# Varying a nanobody against a DUF6960 family protein

The surface this nanobody covers is made mostly of loops, with some helix and a little strand, and it mixes acidic, polar and hydrophobic side chains. It belongs to a DUF6960 family protein from Paenibacillaceae. All structures and binding effects described here were computed, not measured.

The target sequence: MAGTWGIYPWFEEDGEELIDERHRDEFRRLKPYGKIFRCVGERDEFIEVQYNDHSYLVKPQLFKKVPTPKFNFGDTIRLRKKPEVIGTISEINWHNQTEKEMYFIEVDGKKKSSRYFSEDLISMEGE

The starting nanobody, a 112-residue VHH: EVQLVESGGGLVQAGGSLRLSCVASGINYDLDSMAWYRQPPGNERDWVATINFDYKRYADSVKGRFTVSRDNAKNTLYLQMNSLEPEDTATYYCWDRLRFIWGQGTLVTVSS

Predicted starting complex, target first:
């Protein structure tokens, strides 16, 4: 489980007991059903999943693995069609219809409304 | 394109049983995270049951009477409805929770 990426399509009807009480309200407000989480570990009957800089303990029954995203949260990227635009990855979501990850970015501290796929973005991490 | 088609609805007397089917059209379609909803005449759509991998959950009004299941070899989701009551009368919909696709519905009428 640790080191994998997945979706967690949780709705209220699935029962709140699937989400550890400590961050349950935060997880509810997140609206997790379209987001891609990274599983970072296990703790008793829970798994720890991260979205951006937030962590949650959830029961593993609803975790469905997806391919590792090409870009990670906080990665600096350029737009392929407008390379002068530089941003950072702020959201990574699952586009169920095409079965691909999609991204939202921040530019100059502001989240852009457009959705981007991996082919729309170029990594700035040229090492 | 993927479509969900419900069938198995009809008229049944109170105390009877029906088995609803929801068939997914599409290559390599899985039914891992699905739900059943129903819409009584003149009312809003209500949640009935969820199946996500081995996890199943039911609305209080149908617990012990309804069972959700699936057969991945046939790309079919089922709802077994036993001990039907007039208040179970509704159009029943299947819902793919990962793809946000609804079926067109199948009508169940339970007569007293």
């Amino acid at each position: 489980m640790a080191g994998t990426w997945g979706i967690y399509p949780w709705f209220e009807e699935d029962g709140e007991e699937l989400i550890d009480e400590r961050h349950r309200d935060e997880f509810r407000r997140l609206k997790p059903y379209g987001k891609i989480f990274r599983c970072v570990g296990e703790r008793d009957e829970f798994i720890e999943v991260q979205y951006n800089d937030h962590s949650y303990l959830v029961k593993p029954q609803l975790f469905k693995k997806v391919p590792t995203p090409k870009f990670n949260f906080g990665d600096t990227i350029r737009l392929r069609k407008k390379p002068e635009v530089i941003g950072t990855i702020s959201e990574i979501n699952w586009h169920n219809q095409t079965e691909k990850e999609m991204y939202f970015i921040e530019v100059d501290g502001k989240k852009k409304s457009s959705r981007y796929f991996s082919e729309d973005l170029i990594s700035m991490e040229g090492e | 394109e993927v479509q969900l088609v419900e069938s198995g609805g009809g008229l049944v007397q109170a105390g009877g049983s029906l088995r609803l089917s929801c068939v997914a059209s599409g290559i390599n379609y899985d039914l891992d995270s699905m739900a059943w909803y129903r819409q009584p005449p003149g009312n809003e759509r209500d949640w009935v049951a969820t199946i996500n991998f081995d996890y199943k959950r039911y609305a209080d009004s149908v617990k012990g009477r309804f069972t959700v299941s699936r057969d991945n070899a046939k790309n079919t989701l089922y709802l077994q409805m036993n001990s039907l009551e007039p208040e179970d009368t509704a159009t029943y919909y299947c819902w793919d929770r990962l793809r946000f696709i609804w079926g067109q519905g199948t009508l169940v009428t339970v007569s007293s």

Numbering runs sequentially along each chain rather than following an antibody scheme. Every mutation was in the nanobody, and each variant was made from the best design so far.

1. D30Q changed an aspartate in CDR1, whose contacts were unknown because the starting design could not be placed on the target with confidence. Carrying D30Q, the predicted complex appeared more stable than the starting one, and the mutation was kept. Gln30 made no steady contact with the target, so the contacts do not explain the gain. Removing a negative charge may have helped against a partly acidic surface.

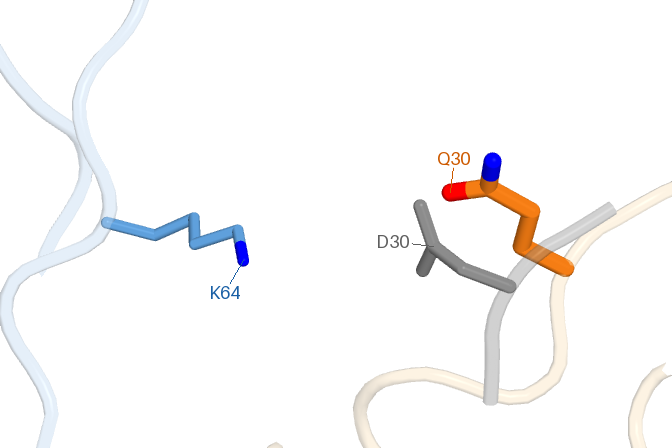
D30Q and the target's Lys64, with the old side chain in gray, the new one in orange and the target in blue. In every panel, a dashed line is a polar contact in that particular model; the description keeps to bonds found in a majority of the models.

2. R97N replaced a CDR3 arginine that formed salt bridges with the target's Glu13 and Asp14, lay against Phe11 and hydrogen-bonded to the backbone of Pro9. The variant's predicted binding was judged far worse, and it was dropped. No reliable binding position emerged. Asparagine is short and neutral, so it probably could neither reach nor neutralize the acidic pair.

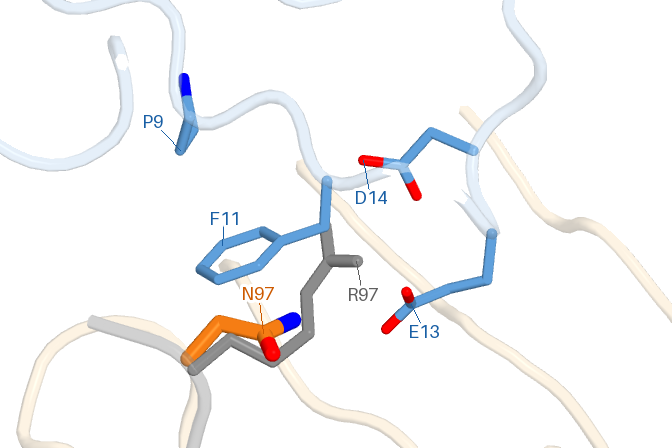
R97N, overlaid on the earlier design's pose, with the target's Pro9, Phe11, Glu13 and Asp14.

3. F53Y added a hydroxyl to a CDR2 ring that rested on the target's Pro9 and Lys64. Computationally, this nanobody bound comparably to the best design so far, and Phe53 stayed. Tyrosine kept both contacts, although the nanobody's Arg97 lost its hydrogen bond to Pro9 and Leu98 its packing there. The shared ring apparently did the work.

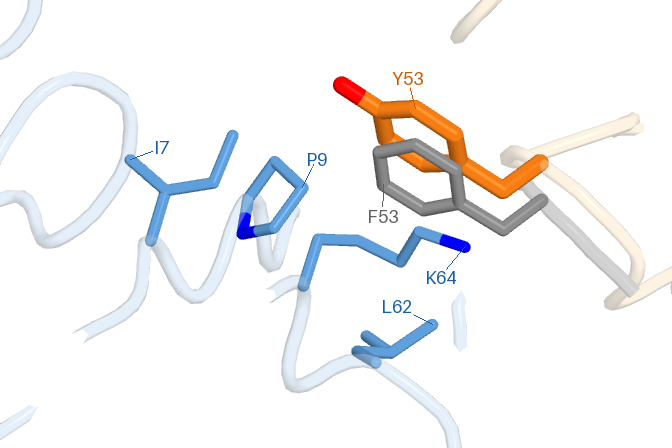
F53Y with the target's Ile7, Pro9, Leu62 and Lys64.

4. R97Y+R99E changed two CDR3 arginines: Arg97, which engaged the target's Pro9, Phe11, Glu13 and Asp14, and Arg99, which lay against its Asn96. The modelled complex appeared less stable, and neither mutation was kept. Its arrangement was uncertain. Tyrosine cannot form the salt bridges and glutamate adds negative charge, so either could have contributed.

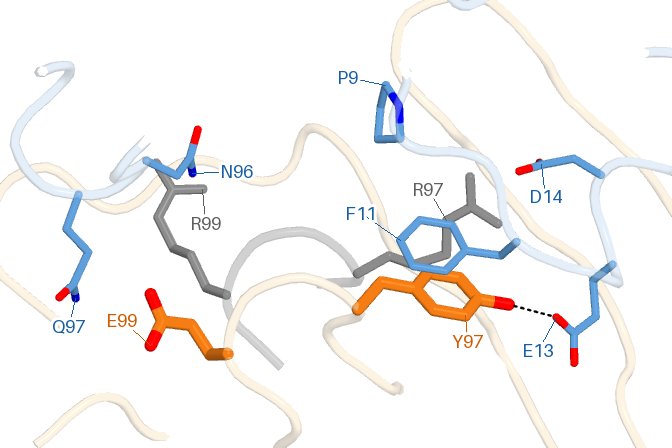
R97Y+R99E with the target's Pro9, Phe11, Glu13, Asp14, Asn96 and Gln97.

5. N52R+F53L altered neighbors in CDR2. Asn52 had hydrogen-bonded to the target's Asp14 and Pro9 backbone and touched Leu62, while Phe53 covered Pro9 and Lys64. Predicted binding was far worse, and the pair was discarded. The nanobody could not be placed reliably. Arginine may have been too large, or leucine a poor substitute for the ring.

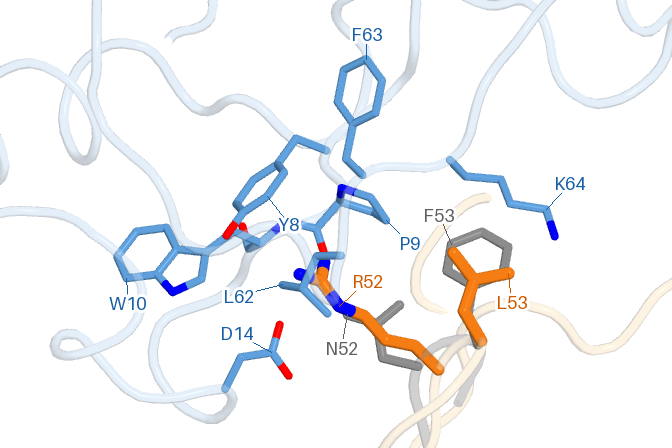
N52R+F53L, overlaid on the earlier design's pose, with target residues including Pro9, Asp14, Leu62 and Lys64.

6. S33R+R97K enlarged a CDR1 serine that grazed the target's Pro9 and replaced the arginine bridging its Glu13 and Asp14. Computationally, this nanobody bound less favorably, and it was set aside. Again there was no dependable pose. Lysine keeps the charge but lacks arginine's flat, multiply hydrogen-bonding tip, and Arg33 may have caused crowding. The two effects could not be separated.

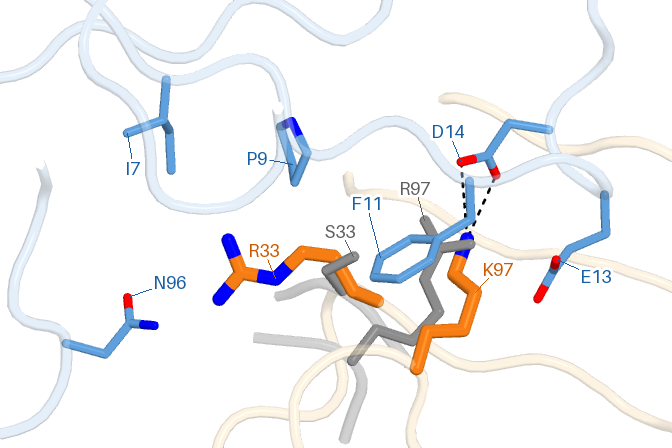
S33R+R97K with target residues including Pro9, Phe11, Glu13 and Asp14.

7. F100W enlarged a CDR3 ring that leaned on the target's Tyr33. The predicted complex appeared more stable, and this became the best design so far. Trp100 touched both Tyr33 and Phe11, suggesting that its broader ring covered more aromatic surface. That apparently outweighed two losses: the nanobody's Arg57 stopped packing against Glu13, and Arg97 lost its hydrogen bond to Pro9.

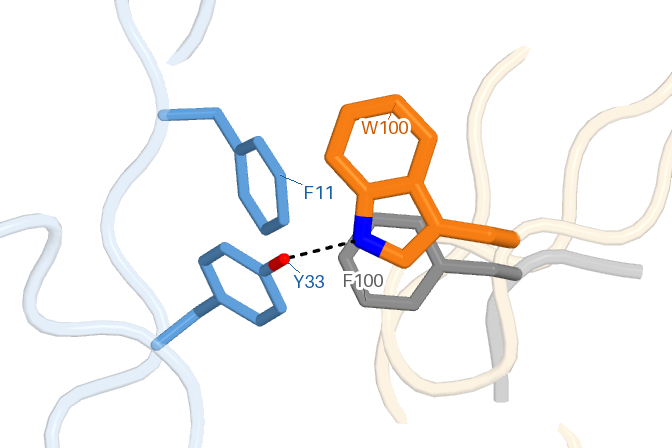
F100W with the target's Phe11 and Tyr33.

8. R57K+R99K exchanged two arginines for lysines. Arg57, in CDR2, formed a salt bridge with the target's Glu17, touched Asp14 and Gly15, and hydrogen-bonded to the Glu13 backbone. Arg99 only brushed the target's Asn96. Predicted binding was judged worse, so both arginines stayed. Lys57 kept everything except the hydrogen bond, while Lys99 lay against the target's Gln97. The missing bond is a plausible cause, though neither mutation was tested alone.

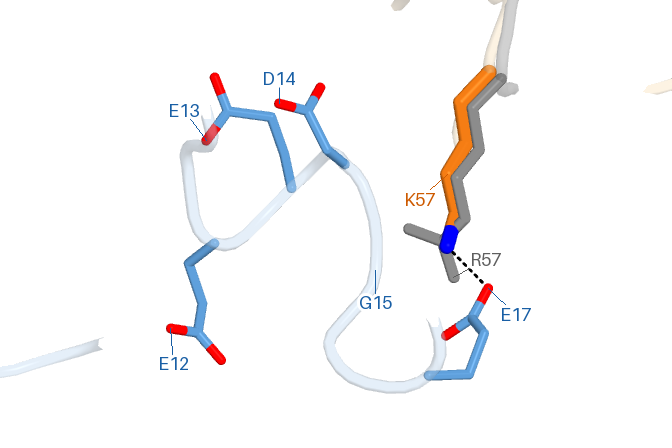
R57K with target residues including Glu13, Asp14, Gly15 and Glu17.

9. D32L+N52S changed a CDR1 aspartate that grazed the target's Lys64 and the asparagine that bonded to its Pro9 and Asp14 and touched Leu62. Computationally, this nanobody bound more favorably, and both mutations were carried forward. Leu32 had no steady contact, and Ser52 only brushed Gln61 and Leu62. The nanobody's Arg97 regained its bond to Pro9, while Arg57 lost touch with Gly15. Less negative charge or more room for Arg97 might have helped, but neither mutation can claim the credit.

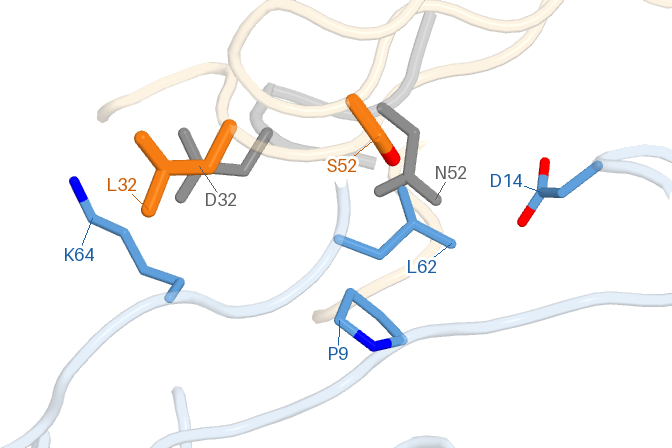
D32L+N52S with the target's Pro9, Asp14, Leu62 and Lys64.

10. Y55L replaced a CDR2 tyrosine that lay against the target's Asp14, Leu18, Gln61 and Leu62 and hydrogen-bonded to the Asp14 backbone. The modelled complex appeared less stable, and tyrosine was retained. Leu55 touched only Asp14. It probably lacked the reach to span this patch, and it had no hydroxyl for the bond.

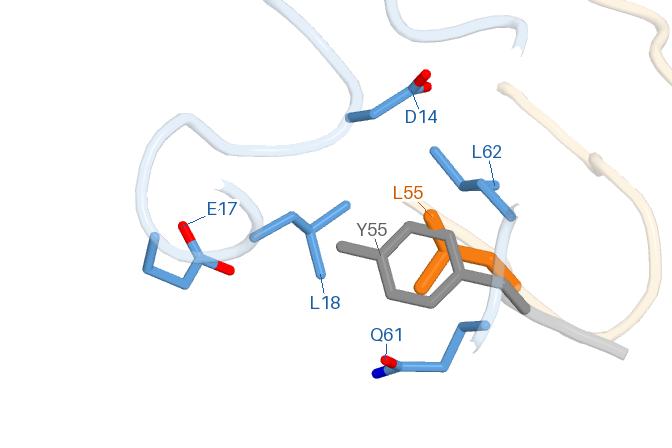
Y55L with the target's Asp14, Glu17, Leu18, Gln61 and Leu62.

11. Y55V put valine in place of the same tyrosine, which linked the target's Asp14 with Leu18, Gln61 and Leu62. Its predicted binding was judged far worse, and it was dropped. No convincing pose remained. The decline from tyrosine through leucine to valine suggests that this position needs a large side chain.

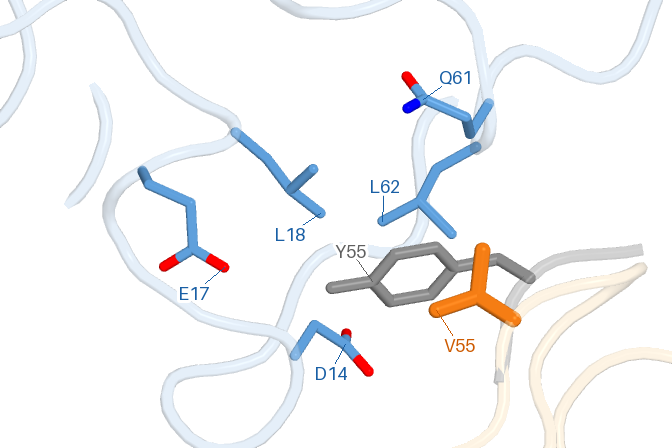
Y55V with the target's Asp14, Glu17, Leu18, Gln61 and Leu62.

12. L98Y changed a CDR3 leucine that sat against the target's Ile7 and Pro9 and made a backbone hydrogen bond to Asn96. Computationally, this nanobody bound far less favorably, so leucine stayed. Tyr98 touched more of the target, namely Ile7, Pro9, Tyr33, Trp94 and Asn96, but the backbone bond vanished, as did Arg97's bond to Pro9. The larger ring may have pushed the loop out of place, a reminder that more contact need not mean a better fit.

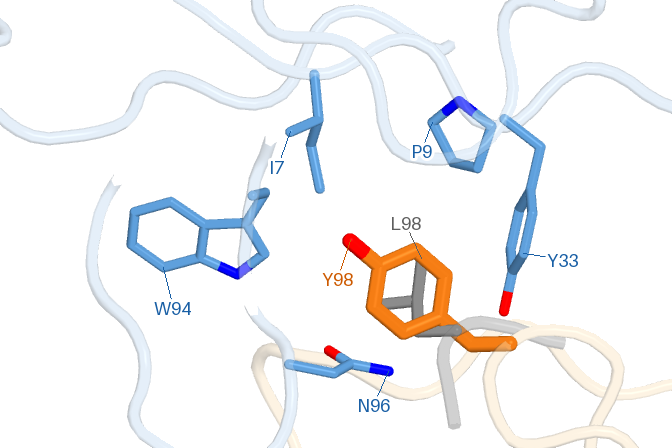
L98Y with the target's Ile7, Pro9, Tyr33, Trp94 and Asn96.

13. D54S replaced a CDR2 aspartate with no steady target contact. The predicted complex appeared about as stable as the best design so far, and the mutation was not adopted. Ser54 also stayed clear of the target. Removing a negative charge was evidently not helpful everywhere.

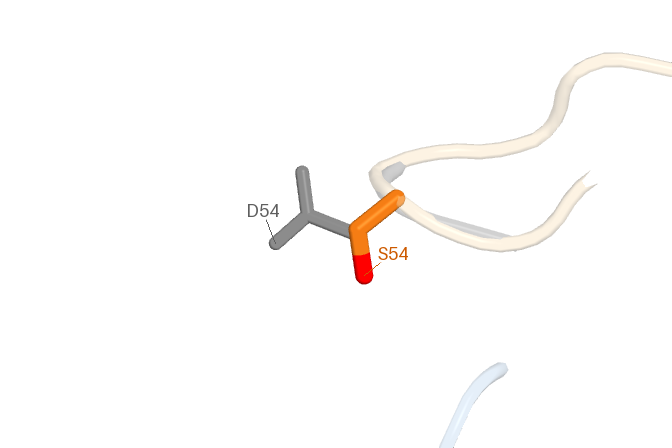
D54S, with no target residue close enough to be drawn.

14. Y55L+R57K changed the tyrosine spanning the target's Asp14, Leu18, Gln61 and Leu62, along with the arginine that touched Asp14 and paired with Glu17. Predicted binding was judged worse, and the pair was discarded. Lys57 preserved the arginine's contacts, whereas Leu55 reached only Asp14 and Leu62. Since Y55L had also fared worse alone, losing the tyrosine could account for this result.

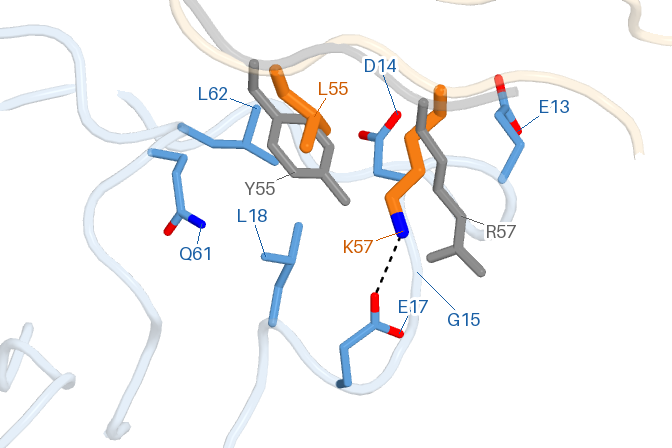
Y55L+R57K with target residues including Asp14, Glu17, Leu18, Gln61 and Leu62.

15. S33A removed the hydroxyl from the serine that grazed the target's Pro9. Computationally, this nanobody bound comparably, and serine stayed. Ala33 grazed Pro9 too. The nanobody's Thr50 gained a hydrogen bond to Asp14 and Arg57 touched Gly15, while Arg97 lost its Pro9 bond and Glu13 salt bridge. These shifts may have balanced out, and the hydroxyl seemed dispensable.

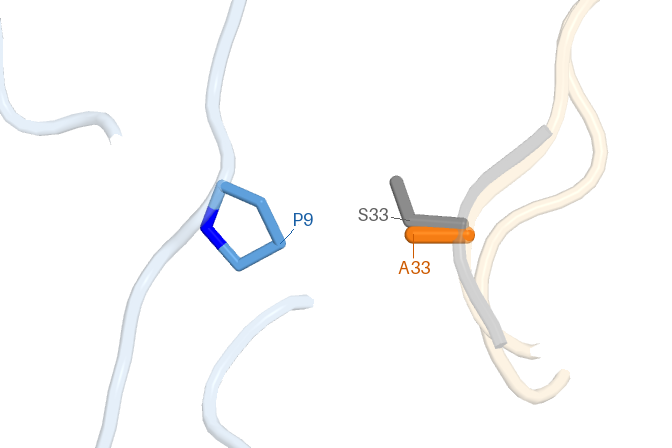
S33A with the target's Pro9.

16. S33N+D54S changed that same serine beside the target's Pro9, plus the aspartate with no steady contact. The modelled complex appeared far less stable, and neither mutation was kept. Asn33 still only grazed Pro9, Ser54 stayed clear, and Arg97 lost its Pro9 bond. Because D54S alone had made little difference, S33N was the likely cause. Position 33 may have little spare room, though the contacts do not explain so large a drop.

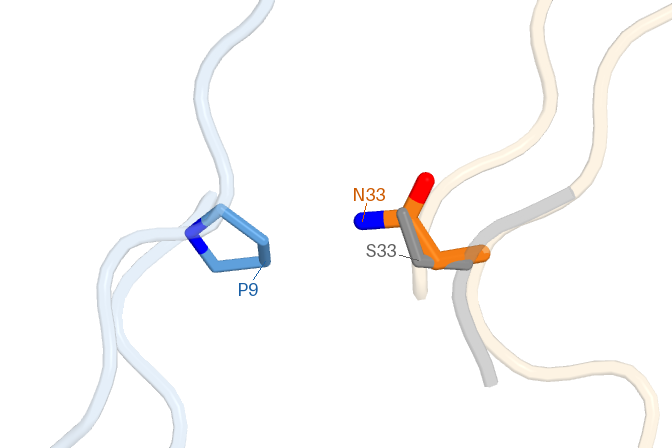
S33N with the target's Pro9.

17. R99A shortened the arginine that brushed the target's Asn96. Predicted binding was judged roughly equivalent, and Arg99 remained. Ala99 touched the target's Gln97, and the nanobody's Tyr29 settled against Asn96, Gln97 and Glu99, while Leu98 lost its backbone bond to Asn96. This edge of the interface seemed able to rearrange at little cost.

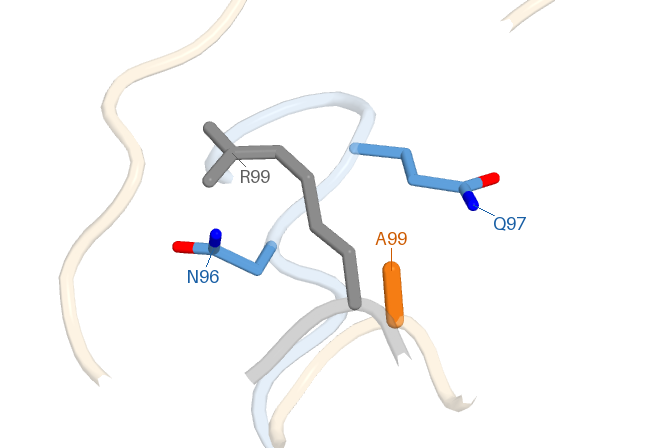
R99A with the target's Asn96 and Gln97.

18. R57F replaced the arginine that lay against the target's Asp14 and formed a salt bridge with Glu17. Computationally, this nanobody bound far less favorably, and it was dropped. It had no reliable pose. A rigid, uncharged ring cannot pair with glutamate and probably suited this acidic stretch poorly.

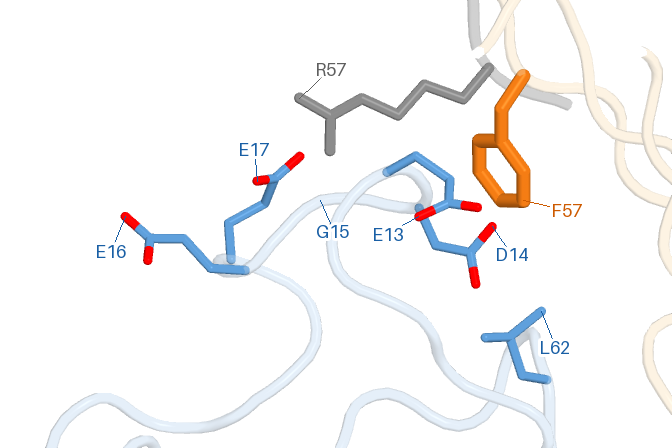
R57F with target residues including Glu13, Asp14, Gly15 and Glu17.

The best design overall was variant 9, carrying D30Q+D32L+N52S+F100W. It was predicted to bind far better than the start, though its modelled interface was only moderately certain.

The final sequence: EVQLVESGGGLVQAGGSLRLSCVASGINYQLLSMAWYRQPPGNERDWVATISFDYKRYADSVKGRFTVSRDNAKNTLYLQMNSLEPEDTATYYCWDRLRWIWGQGTLVTVSS

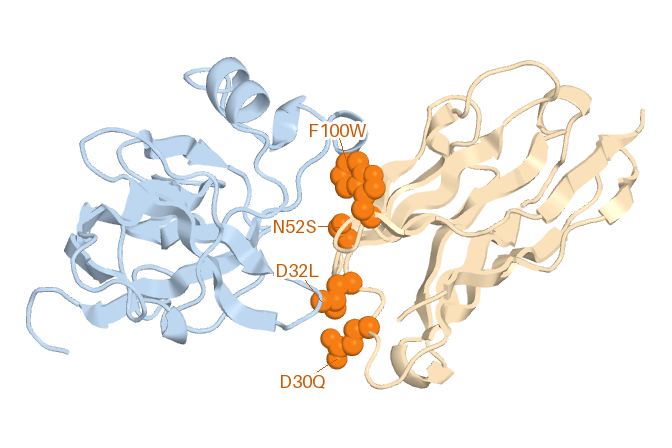
The final complex, with the target in pale blue, the nanobody in pale orange and the side chains that differ from the start as orange spheres.

The predictions favor a binder that meets this target's acidic helical residues with positive charge. That means arginine at nanobody position 97, facing Glu13 and Asp14, and a basic residue at 57, preferably arginine, facing Glu17. The nanobody's framework residues Tyr37 and Trp47 also met Glu13, and Trp95 in CDR3 met Phe11, but these three were never varied.

Around those charges, the predictions favor well-fitted hydrophobic side chains: tyrosine at 55 to span the target's Asp14, Leu18, Gln61 and Leu62, phenylalanine or tyrosine at 53 over Pro9 and Lys64, leucine at 98 against Ile7 and Pro9, and tryptophan at 100 across Phe11 and Tyr33. Glutamine at 30 and the pairing of Leu32 with Ser52 were also favored, for less clear reasons, while 54 tolerated serine and 99 alanine. The predictions argue against losing the charge at 57 or 97, shrinking 55, putting a bulky ring at 98 and, more tentatively, going beyond serine or alanine in size at 33.